Designing an antibody against a bacterial S4 domain protein

The target, a bacterial RNA-binding S4 domain-containing protein, presents small side chains, exposed backbone and scattered greasy groups. The chemical problem is to cover that surface closely while repaying any polar group for the water it loses. All structures and binding effects here are computed, and none is measured.

Target sequence: MSTAKPTAKATAAEKIEIRADPIELTQLLKFAGLFESGGEAKHAINNGAVTVNGAVETAARKKILHGDVISCAGQTLVVKSLSK

Starting antibody Fv: VH: EVQLVESGGGLVQPGGSLRLSCAASGFTDDYFYMHWVRQAPGKGLEWVAAILEDAGNTYYADSVKGRFTISADTSKNTAYLQMNSLRAEDTAVYYCSRPGSHGGLAVWGQGTLVTVSS VL: DIQMTQSPSSLSASVGDRVTITCRASQDVFKFLAWYQQKPGKAPKLLIYSASNLASGVPSRFSGSRSGTDFTLTISSLQPEDFATYYCQQLFIPPFTFGQGTKVEIK

Folding the sequences together gives this model.
């Protein structure tokens, strides 16, 4: 079957599954593979490169919950907590 | 098949306005993401604007800020670029482009020409 | 704004040559850099994302690398269809600026 396939290929948003919320913003960004270290993630957050639910977030230890939408580097992550 | 089709380009006088449309098909996302990139004749690519997520996440190049407005109608899978107070230096082919999950601009339309001239 | 400076502006090369294009960011953009190929009259085509990952359908002769704020696009053995203009773009913080482009011409 050849749907137009867009096996999510054209989607800019990625659902990211975590075992349980909350997760700290720096840890989420590292877990998602956007940054190689917590220090890099913290630097990006402090420089205003990251939004949480549409608003710039500068608190590296911001608690992220199920359903939160994170954007960074032109990418968007939609958080799904498996415990919810 | 994922496709983007731009429309609305044309000839306009300095100080005029145009609205460009970018119709997307083959997308199934709940969230809307689109960039506009332009290229003046014989010149390089210039990033113009992006809408990420919804109308609350819009970004503009300094050269167009205050004059151009990016928006989207998610029910129609269409992004728009409202261009006001047009200047000769806005003459370009305007592309819409959709980022992949990695952020790189993976899908491009064919472009629509905007010519700003007396 | 983050400035992206490409070098060279143009180069002439023969089929089979190894071609290297560089892009320097004015501040750290981490891995958030993409490379595009554009042929005359056509929309750009994504080649490399996240500094070093090949986009779908792009031949393996293309590769990207990063050293700090310096990024390199390499074509290991230039083919006739590779004569085009190449652009880098940072995707870390808006405005998501492009480099000025590098034109690869047949020698």
């Amino acid at each position: 079957m050849s749907t137009a396939k867009p096996t999510a290929k054209a989607t800019a948003a990625e659902k990211i599954e975590i075992r349980a919320d909350p997760i700290e913003l720096t840890q989420l960004l590292k877990f998602a593979g956007l940054f190689e270290s917590g220090g890099e993630a913290k630097h990006a957050i402090n420089n205003g490169a990251v939004t949480v639910n549409g608003a710039v977030e500068t608190a590296a230890r911001k608690k992220i919950l199920h359903g939160d939408v994170i954007s960074c580097a032109g990418q968007t992550l939609v958080v799904k907590s498996l415990s919810k | 098949e994922v496709q983007l089709v731009e429309s609305g380009g044309g000839l306009v006088q300095p100080g005029g306005s145009l609205r460009l449309s970018c119709a997307a098909s083959g997308f199934t996302d709940d969230y809307f993401y689109m960039h506009w990139v332009r290229q003046a004749p014989g010149k390089g690519l210039e990033w113009v604007a992006a809408i990420l997520e919804d109308a609350g996440n819009t970004y503009y190049a300094d050269s167009v800020k205050g004059r151009f407005t990016i928006s989207a109608d998610t029910s129609k899978n269409t992004a728009y670029l409202q261009m006001n107070s047009l200047r000769a230096e806005d003459t370009a082919v305007y592309y819409c482009s959709r980022p992949g999950s990695h952020g790189g601009l993976a899908v491009w339309g064919q472009g629509t020409l905007v010519t700003v001239s007396s | 704004d983050i400035q992206m400076t490409q070098s060279p502006s143009s180069l002439s090369a023969s089929v089979g040559d190894r071609v290297t294009i560089t892009c320097r960011a004015s501040q750290d953009v981490f891995k958030f850099l993409a490379w595009y190929q554009q042929k005359p009259g056509k929309a750009p085509k994504l080649l490399i994302y996240s500094a070093s990952n090949l986009a779908s359908g792009v031949p393996s002769r293309f590769s990207g690398s990063r050293s700090g704020t310096d990024f390199t696009l390499t074509i290991s053995s230039l083919q006739p269809e590779d004569f085009a203009t190449y652009y880098c773009q940072q995707l870390f913080i808006p405005p998501f600026t492009f480099g000025q482009g590098t034109k690869v011409e047949i020698k």

Positions run sequentially along each chain. Binder residues are marked heavy-chain or light-chain; all others are the target's. Each candidate is made from, and compared with, the current lead, initially the starting antibody.

1. Problem: Does swapping light-chain I to Q at position 93 make the association less stable? Solution: Yes, it is predicted to be less stable. In CDR-L3, isoleucine rests against A49, whereas the glutamine candidate cannot be placed reliably. A polar amide may be a poor partner for alanine's methyl group. Isoleucine stays.

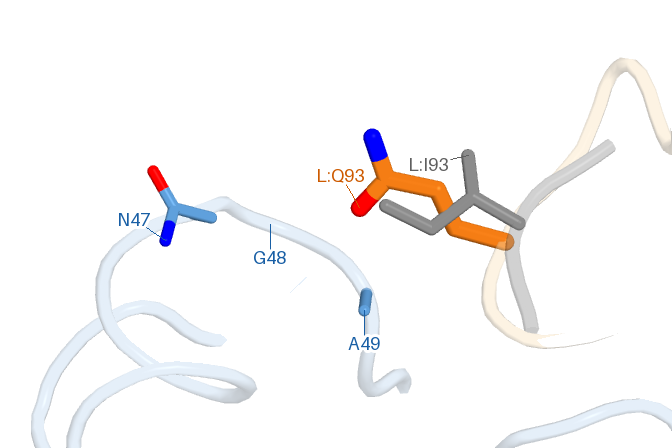
Light-chain I to Q at position 93 near target N47, G48 and A49, with the old side chain gray, the new orange and the target blue. Throughout, dashed lines are the polar contacts of just the one model drawn; the text goes by what most predictions agree on, which may be fewer bonds.

2. Problem: Does light-chain L to Y at position 91 improve recognition of the target? Solution: Yes, predicted recognition improves. This CDR-L3 leucine only grazes A73 and G74; tyrosine settles against A73 as the binder shifts. The longer ring probably fills space left by these small residues. The swap is kept.

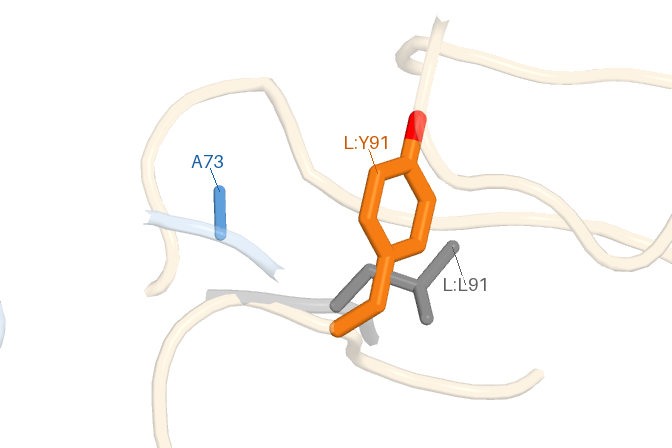
Light-chain L to Y at position 91 beside target A73.

3. Problem: Is heavy-chain L to N at position 52 bad news for binding? Solution: No, good news: predicted binding rises sharply. Leucine in CDR-H2 hardly reaches S71 and T76, while asparagine hydrogen-bonds to T76. Heavy-chain A55 and N57 also gain bonds to the G54 backbone, and heavy-chain Y33 moves from A13 and T76 to G74. An amide seems to suit this hydroxyl-bearing strand, and is carried forward.

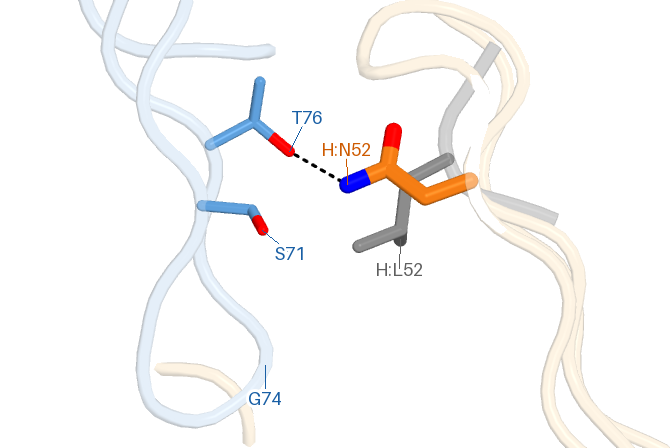
Heavy-chain L to N at position 52 with target S71, G74 and T76.

4. Problem: Is the antibody a worse binder after light-chain F to Y at position 32? Solution: No, it is predicted to bind about the same. Both rings lie against L34, F35 and A73 from CDR-L1. Tyrosine adds a hydrogen bond to the L34 backbone, which may merely repay the cost of taking its hydroxyl out of water. The current lead stands.

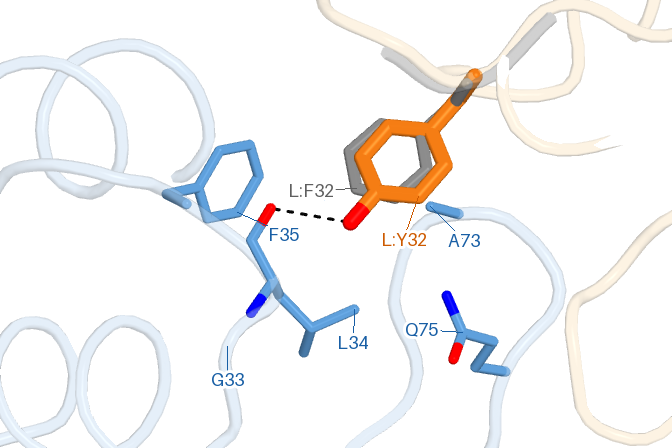
Light-chain F to Y at position 32 among target L34, F35 and A73.

5. Problem: Do heavy-chain Y to E at position 31, F to E at position 32 and A to V at position 55 destabilize the association? Solution: Yes, predicted stability falls. In CDR-H1, position 31 trades packing on A13 and V78 for a brush with A12. Position 32, previously without a steady partner, meets A12, A13 and T76 and bonds to the A13 backbone. In CDR-H2, valine contacts G54 and V69 but loses alanine's backbone bond to G54. The pose moves, and no single swap can be blamed. None is kept.

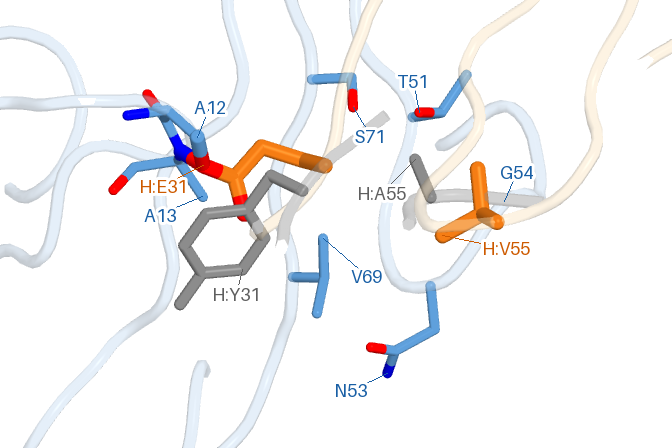
Heavy-chain A to V at position 55 and Y to E at position 31, with target A12, A13, G54 and V69.

6. Problem: Do heavy-chain Y to E at position 31, heavy-chain D to L at position 54 and light-chain F to Y at position 32 improve recognition? Solution: Yes, modelled recognition improves. Glutamate keeps A13, gives up V78 and hydrogen-bonds to T76. Leucine in CDR-H2 packs against T76, which aspartate only skimmed, plausibly using threonine's methyl group. Tyrosine again bonds to the L34 backbone. That swap was neutral alone, so the heavy-chain pair may matter more, but the credit cannot be divided. All three enter the current lead.

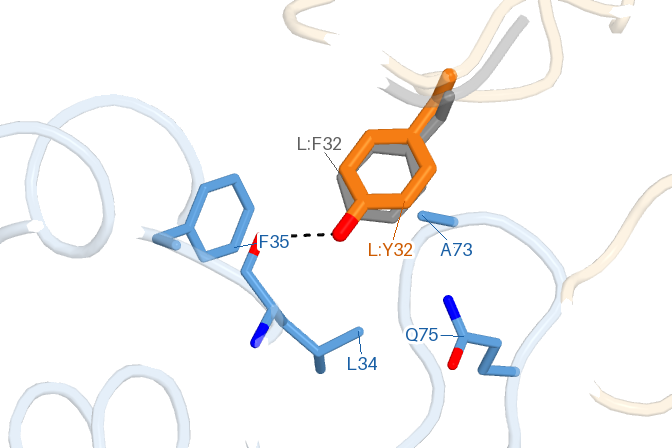
Light-chain F to Y at position 32 with target L34, F35, A73 and Q75.

7. Problem: Are heavy-chain T to K at position 28, E to D at position 31 and L to D at position 54 bad news for binding? Solution: Yes, predicted binding suffers badly. Lysine in CDR-H1 loses threonine's contact with K9 and bond to the A10 backbone. The shorter acid at 31 bonds to the A13 backbone instead of T76, and aspartate at 54 scarcely reaches T76. Loosening the hold on T76 may contribute, though the swaps are not separated. All are dropped.

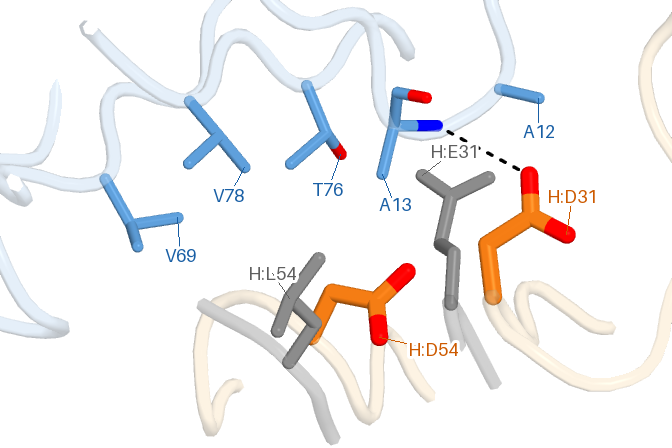
Heavy-chain E to D at position 31 and L to D at position 54, near target A13, V69 and T76.

8. Problem: Does heavy-chain F to E at position 32 make a worse binder than the current lead? Solution: Yes, it is predicted to bind far worse. Phenylalanine has no steady target contact, and glutamate only brushes T11. Yet the pose shifts, breaking the bonds from heavy-chain E31 to T76 and heavy-chain A55 to G54. The ring may support the shape of CDR-H1, and it stays.

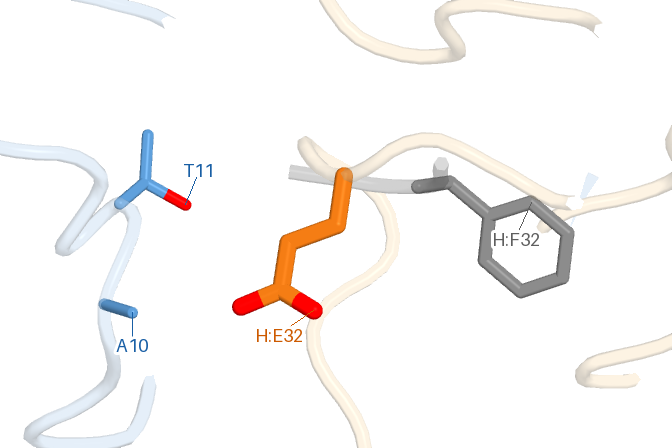
Heavy-chain F to E at position 32 near target A10 and T11.

9. Problem: Do light-chain Y to W at position 91, F to D at position 92 and I to S at position 93 make the association less stable? Solution: Yes, it is predicted to be much less stable. The original CDR-L3 residues cover A73, F35, A44 and A49; their replacements yield no trustworthy pose. Putting a charge and a hydroxyl against this nonpolar patch is a likely cause, though tryptophan's bulk could also interfere. The current lead is unchanged.

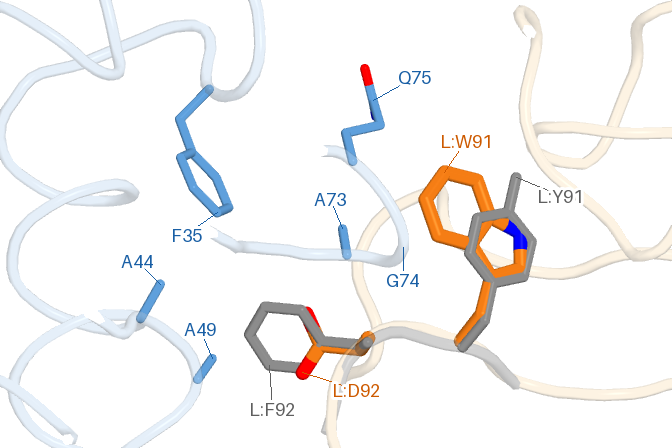
Light-chain F to D at position 92 and Y to W at position 91, laid onto the earlier pose beside target F35, A44, A49 and A73.

10. Problem: Does heavy-chain N to Q at position 52 improve recognition? Solution: No, predicted recognition is essentially unaffected. Glutamine keeps the hydrogen bond to T76 and also reaches S71. Either amide appears to serve, with the extra bond perhaps offset by the cost of ordering a longer side chain. Asparagine remains.

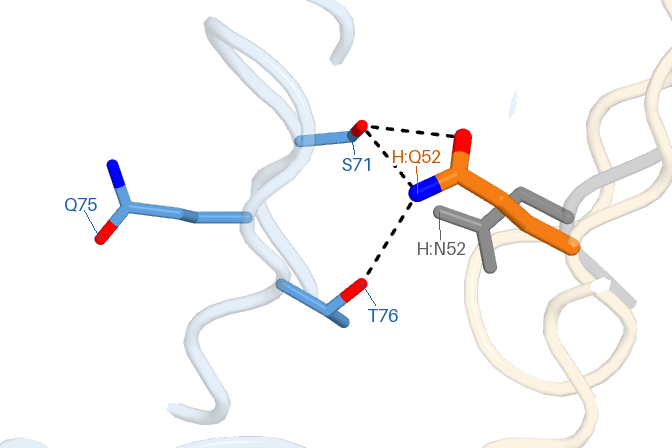
Heavy-chain N to Q at position 52 with target S71, Q75 and T76.

11. Problem: Is heavy-chain S to Y at position 101 bad news for binding? Solution: No, the prediction is neutral news. Serine in CDR-H3 lightly touches T11, A12 and Q75. Tyrosine leans on A10 while heavy-chain V2 loses that contact, so one interaction may simply replace another. The swap is not kept.

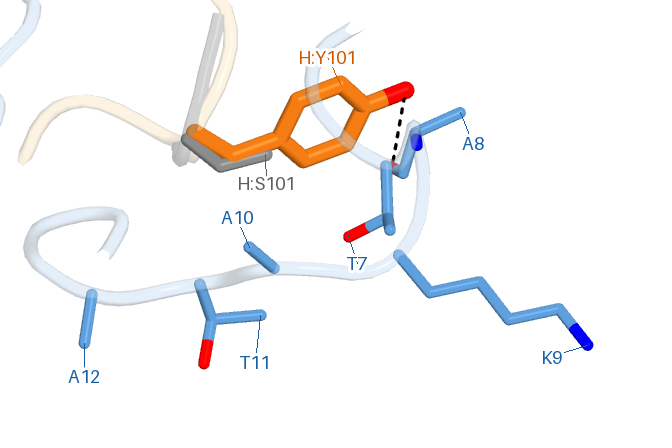
Heavy-chain S to Y at position 101 near target A10, T11 and A12.

12. Problem: Is the antibody a worse binder after heavy-chain Y to I at position 33? Solution: Yes, it is expected to bind worse. The CDR-H1 tyrosine lies against G74, whereas isoleucine just grazes T76. Glycine leaves its backbone exposed, which probably suits a flat ring better than a short, branched chain. Tyrosine stays.

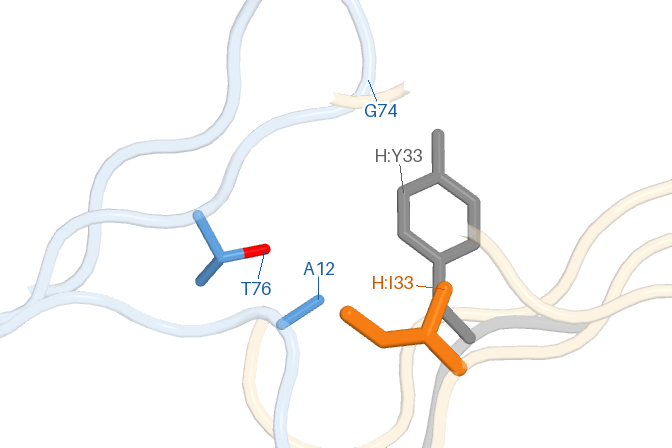
Heavy-chain Y to I at position 33 with target A12, G74 and T76.

13. Problem: Do heavy-chain N to T at position 57, heavy-chain G to N at position 100 and light-chain F to I at position 30 destabilize the association? Solution: No, predicted stability rises. Threonine in CDR-H2 gives up a hydrogen bond to T51 but packs against both T51 and G54. Position 100 in CDR-H3 remains marginal to T11 and G74, and isoleucine in CDR-L1 keeps phenylalanine's partners, F35, E40 and H43. Nearby, light-chain F92 gains H43, and light-chain I93 moves from A49 to N47. The fit may be snugger, but the contacts single out no cause. All three are carried forward.

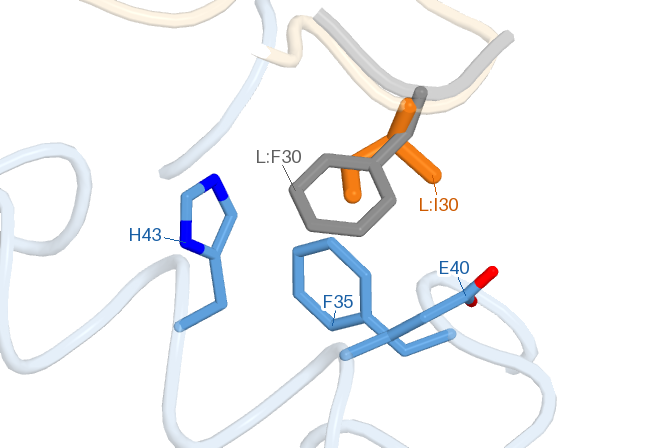
Light-chain F to I at position 30 against target F35, E40 and H43.

14. Problem: Does heavy-chain A to S at position 55 improve recognition? Solution: No, predicted recognition worsens greatly. Alanine's backbone bonds to that of G54, while serine makes only glancing contact. The binder shifts, and heavy-chain E31 and L54 lose their interactions with T76. This close approach seems intolerant of even an added hydroxyl. Alanine stays.

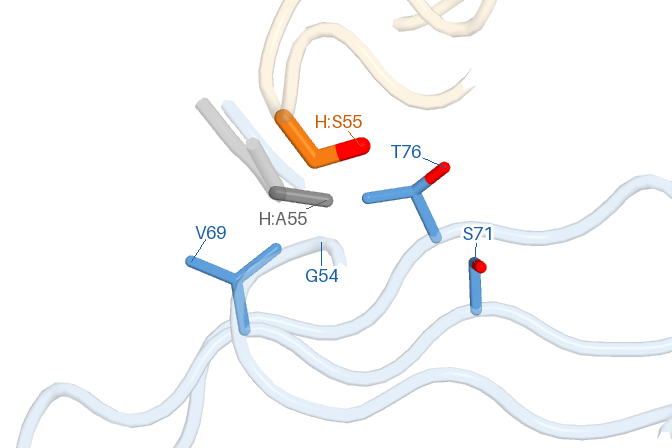
Heavy-chain A to S at position 55 near target G54, V69, S71 and T76.

15. Problem: Are heavy-chain F to I at position 27, P to E at position 99 and G to W at position 103 bad news for binding? Solution: Yes, predicted binding suffers severely. Phenylalanine in CDR-H1 has no lasting target contact; in CDR-H3, proline skims T11 and glycine skims A73 and G74. The candidate has no dependable pose, so contacts cannot explain the loss. The original residues may shape their loops, and they remain.

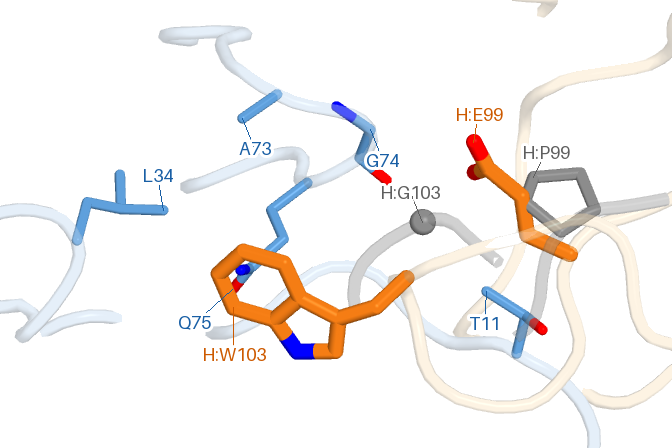
Heavy-chain G to W at position 103 and P to E at position 99, laid onto the earlier pose near target T11, A73 and G74.

16. Problem: Does heavy-chain A to Y at position 55 make a worse binder than the current lead? Solution: Yes, it is predicted to bind far worse. Tyrosine spreads over A4, K5, P6, N53, G54 and V69 and hydrogen-bonds to N53. However, the pose shifts, the backbone bond to G54 disappears, and heavy-chain E31 and L54 lose their hold on T76. As with valine and serine, outgrowing alanine seems to disturb the fit. The swap is dropped.

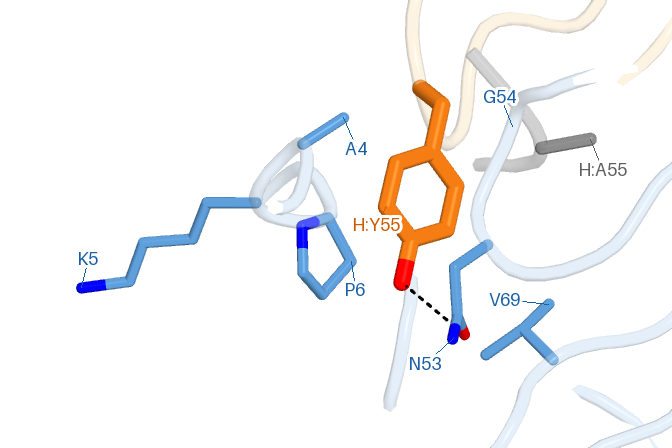
Heavy-chain A to Y at position 55, with the old binder laid onto the new pose, near target P6, N53, G54 and V69.

Candidate 13 is the best overall, predicted to bind far better than the start, with a confidently modelled interface. It carries heavy-chain E31, N52, L54, T57 and N100 and light-chain I30, Y32 and Y91.

Final sequence: VH: EVQLVESGGGLVQPGGSLRLSCAASGFTDDEFYMHWVRQAPGKGLEWVAAINELAGTTYYADSVKGRFTISADTSKNTAYLQMNSLRAEDTAVYYCSRPNSHGGLAVWGQGTLVTVSS VL: DIQMTQSPSSLSASVGDRVTITCRASQDVIKYLAWYQQKPGKAPKLLIYSASNLASGVPSRFSGSRSGTDFTLTISSLQPEDFATYYCQQYFIPPFTFGQGTKVEIK

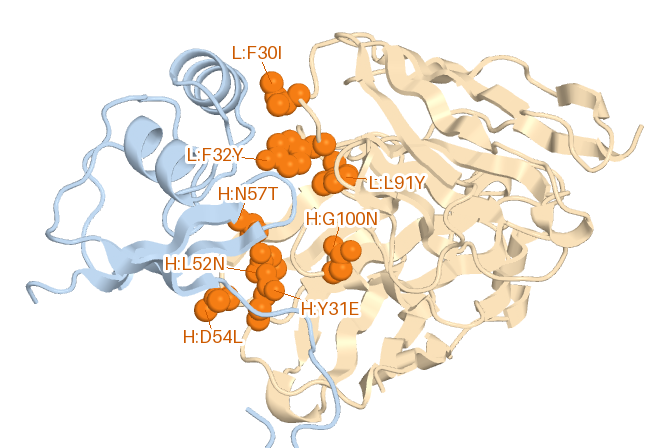
The final complex, with the target pale blue, the binder pale orange and side chains that differ from the start as orange spheres.

The predictions favor a binder that serves two kinds of surface. Around T76 and G54, they favor an amide at heavy-chain 52, alanine at heavy-chain 55 for a backbone-to-backbone bond, and a ring at heavy-chain 33 over G74. Heavy-chain E31 and L54 on T76, and heavy-chain T57 on T51, belong to this arrangement but are supported only in combination. Across L34, F35, A44, A49 and A73, the predictions favor largely nonpolar cover: aromatic rings at light-chain 32, 91 and 92, and isoleucine at light-chain 30 and 93.

They argue against polar replacements at light-chain 92 and 93, enlarging heavy-chain A55, and putting an acid in place of heavy-chain F32. Extra contacts are not enough, especially when they come at the expense of the hold on T76 and G54.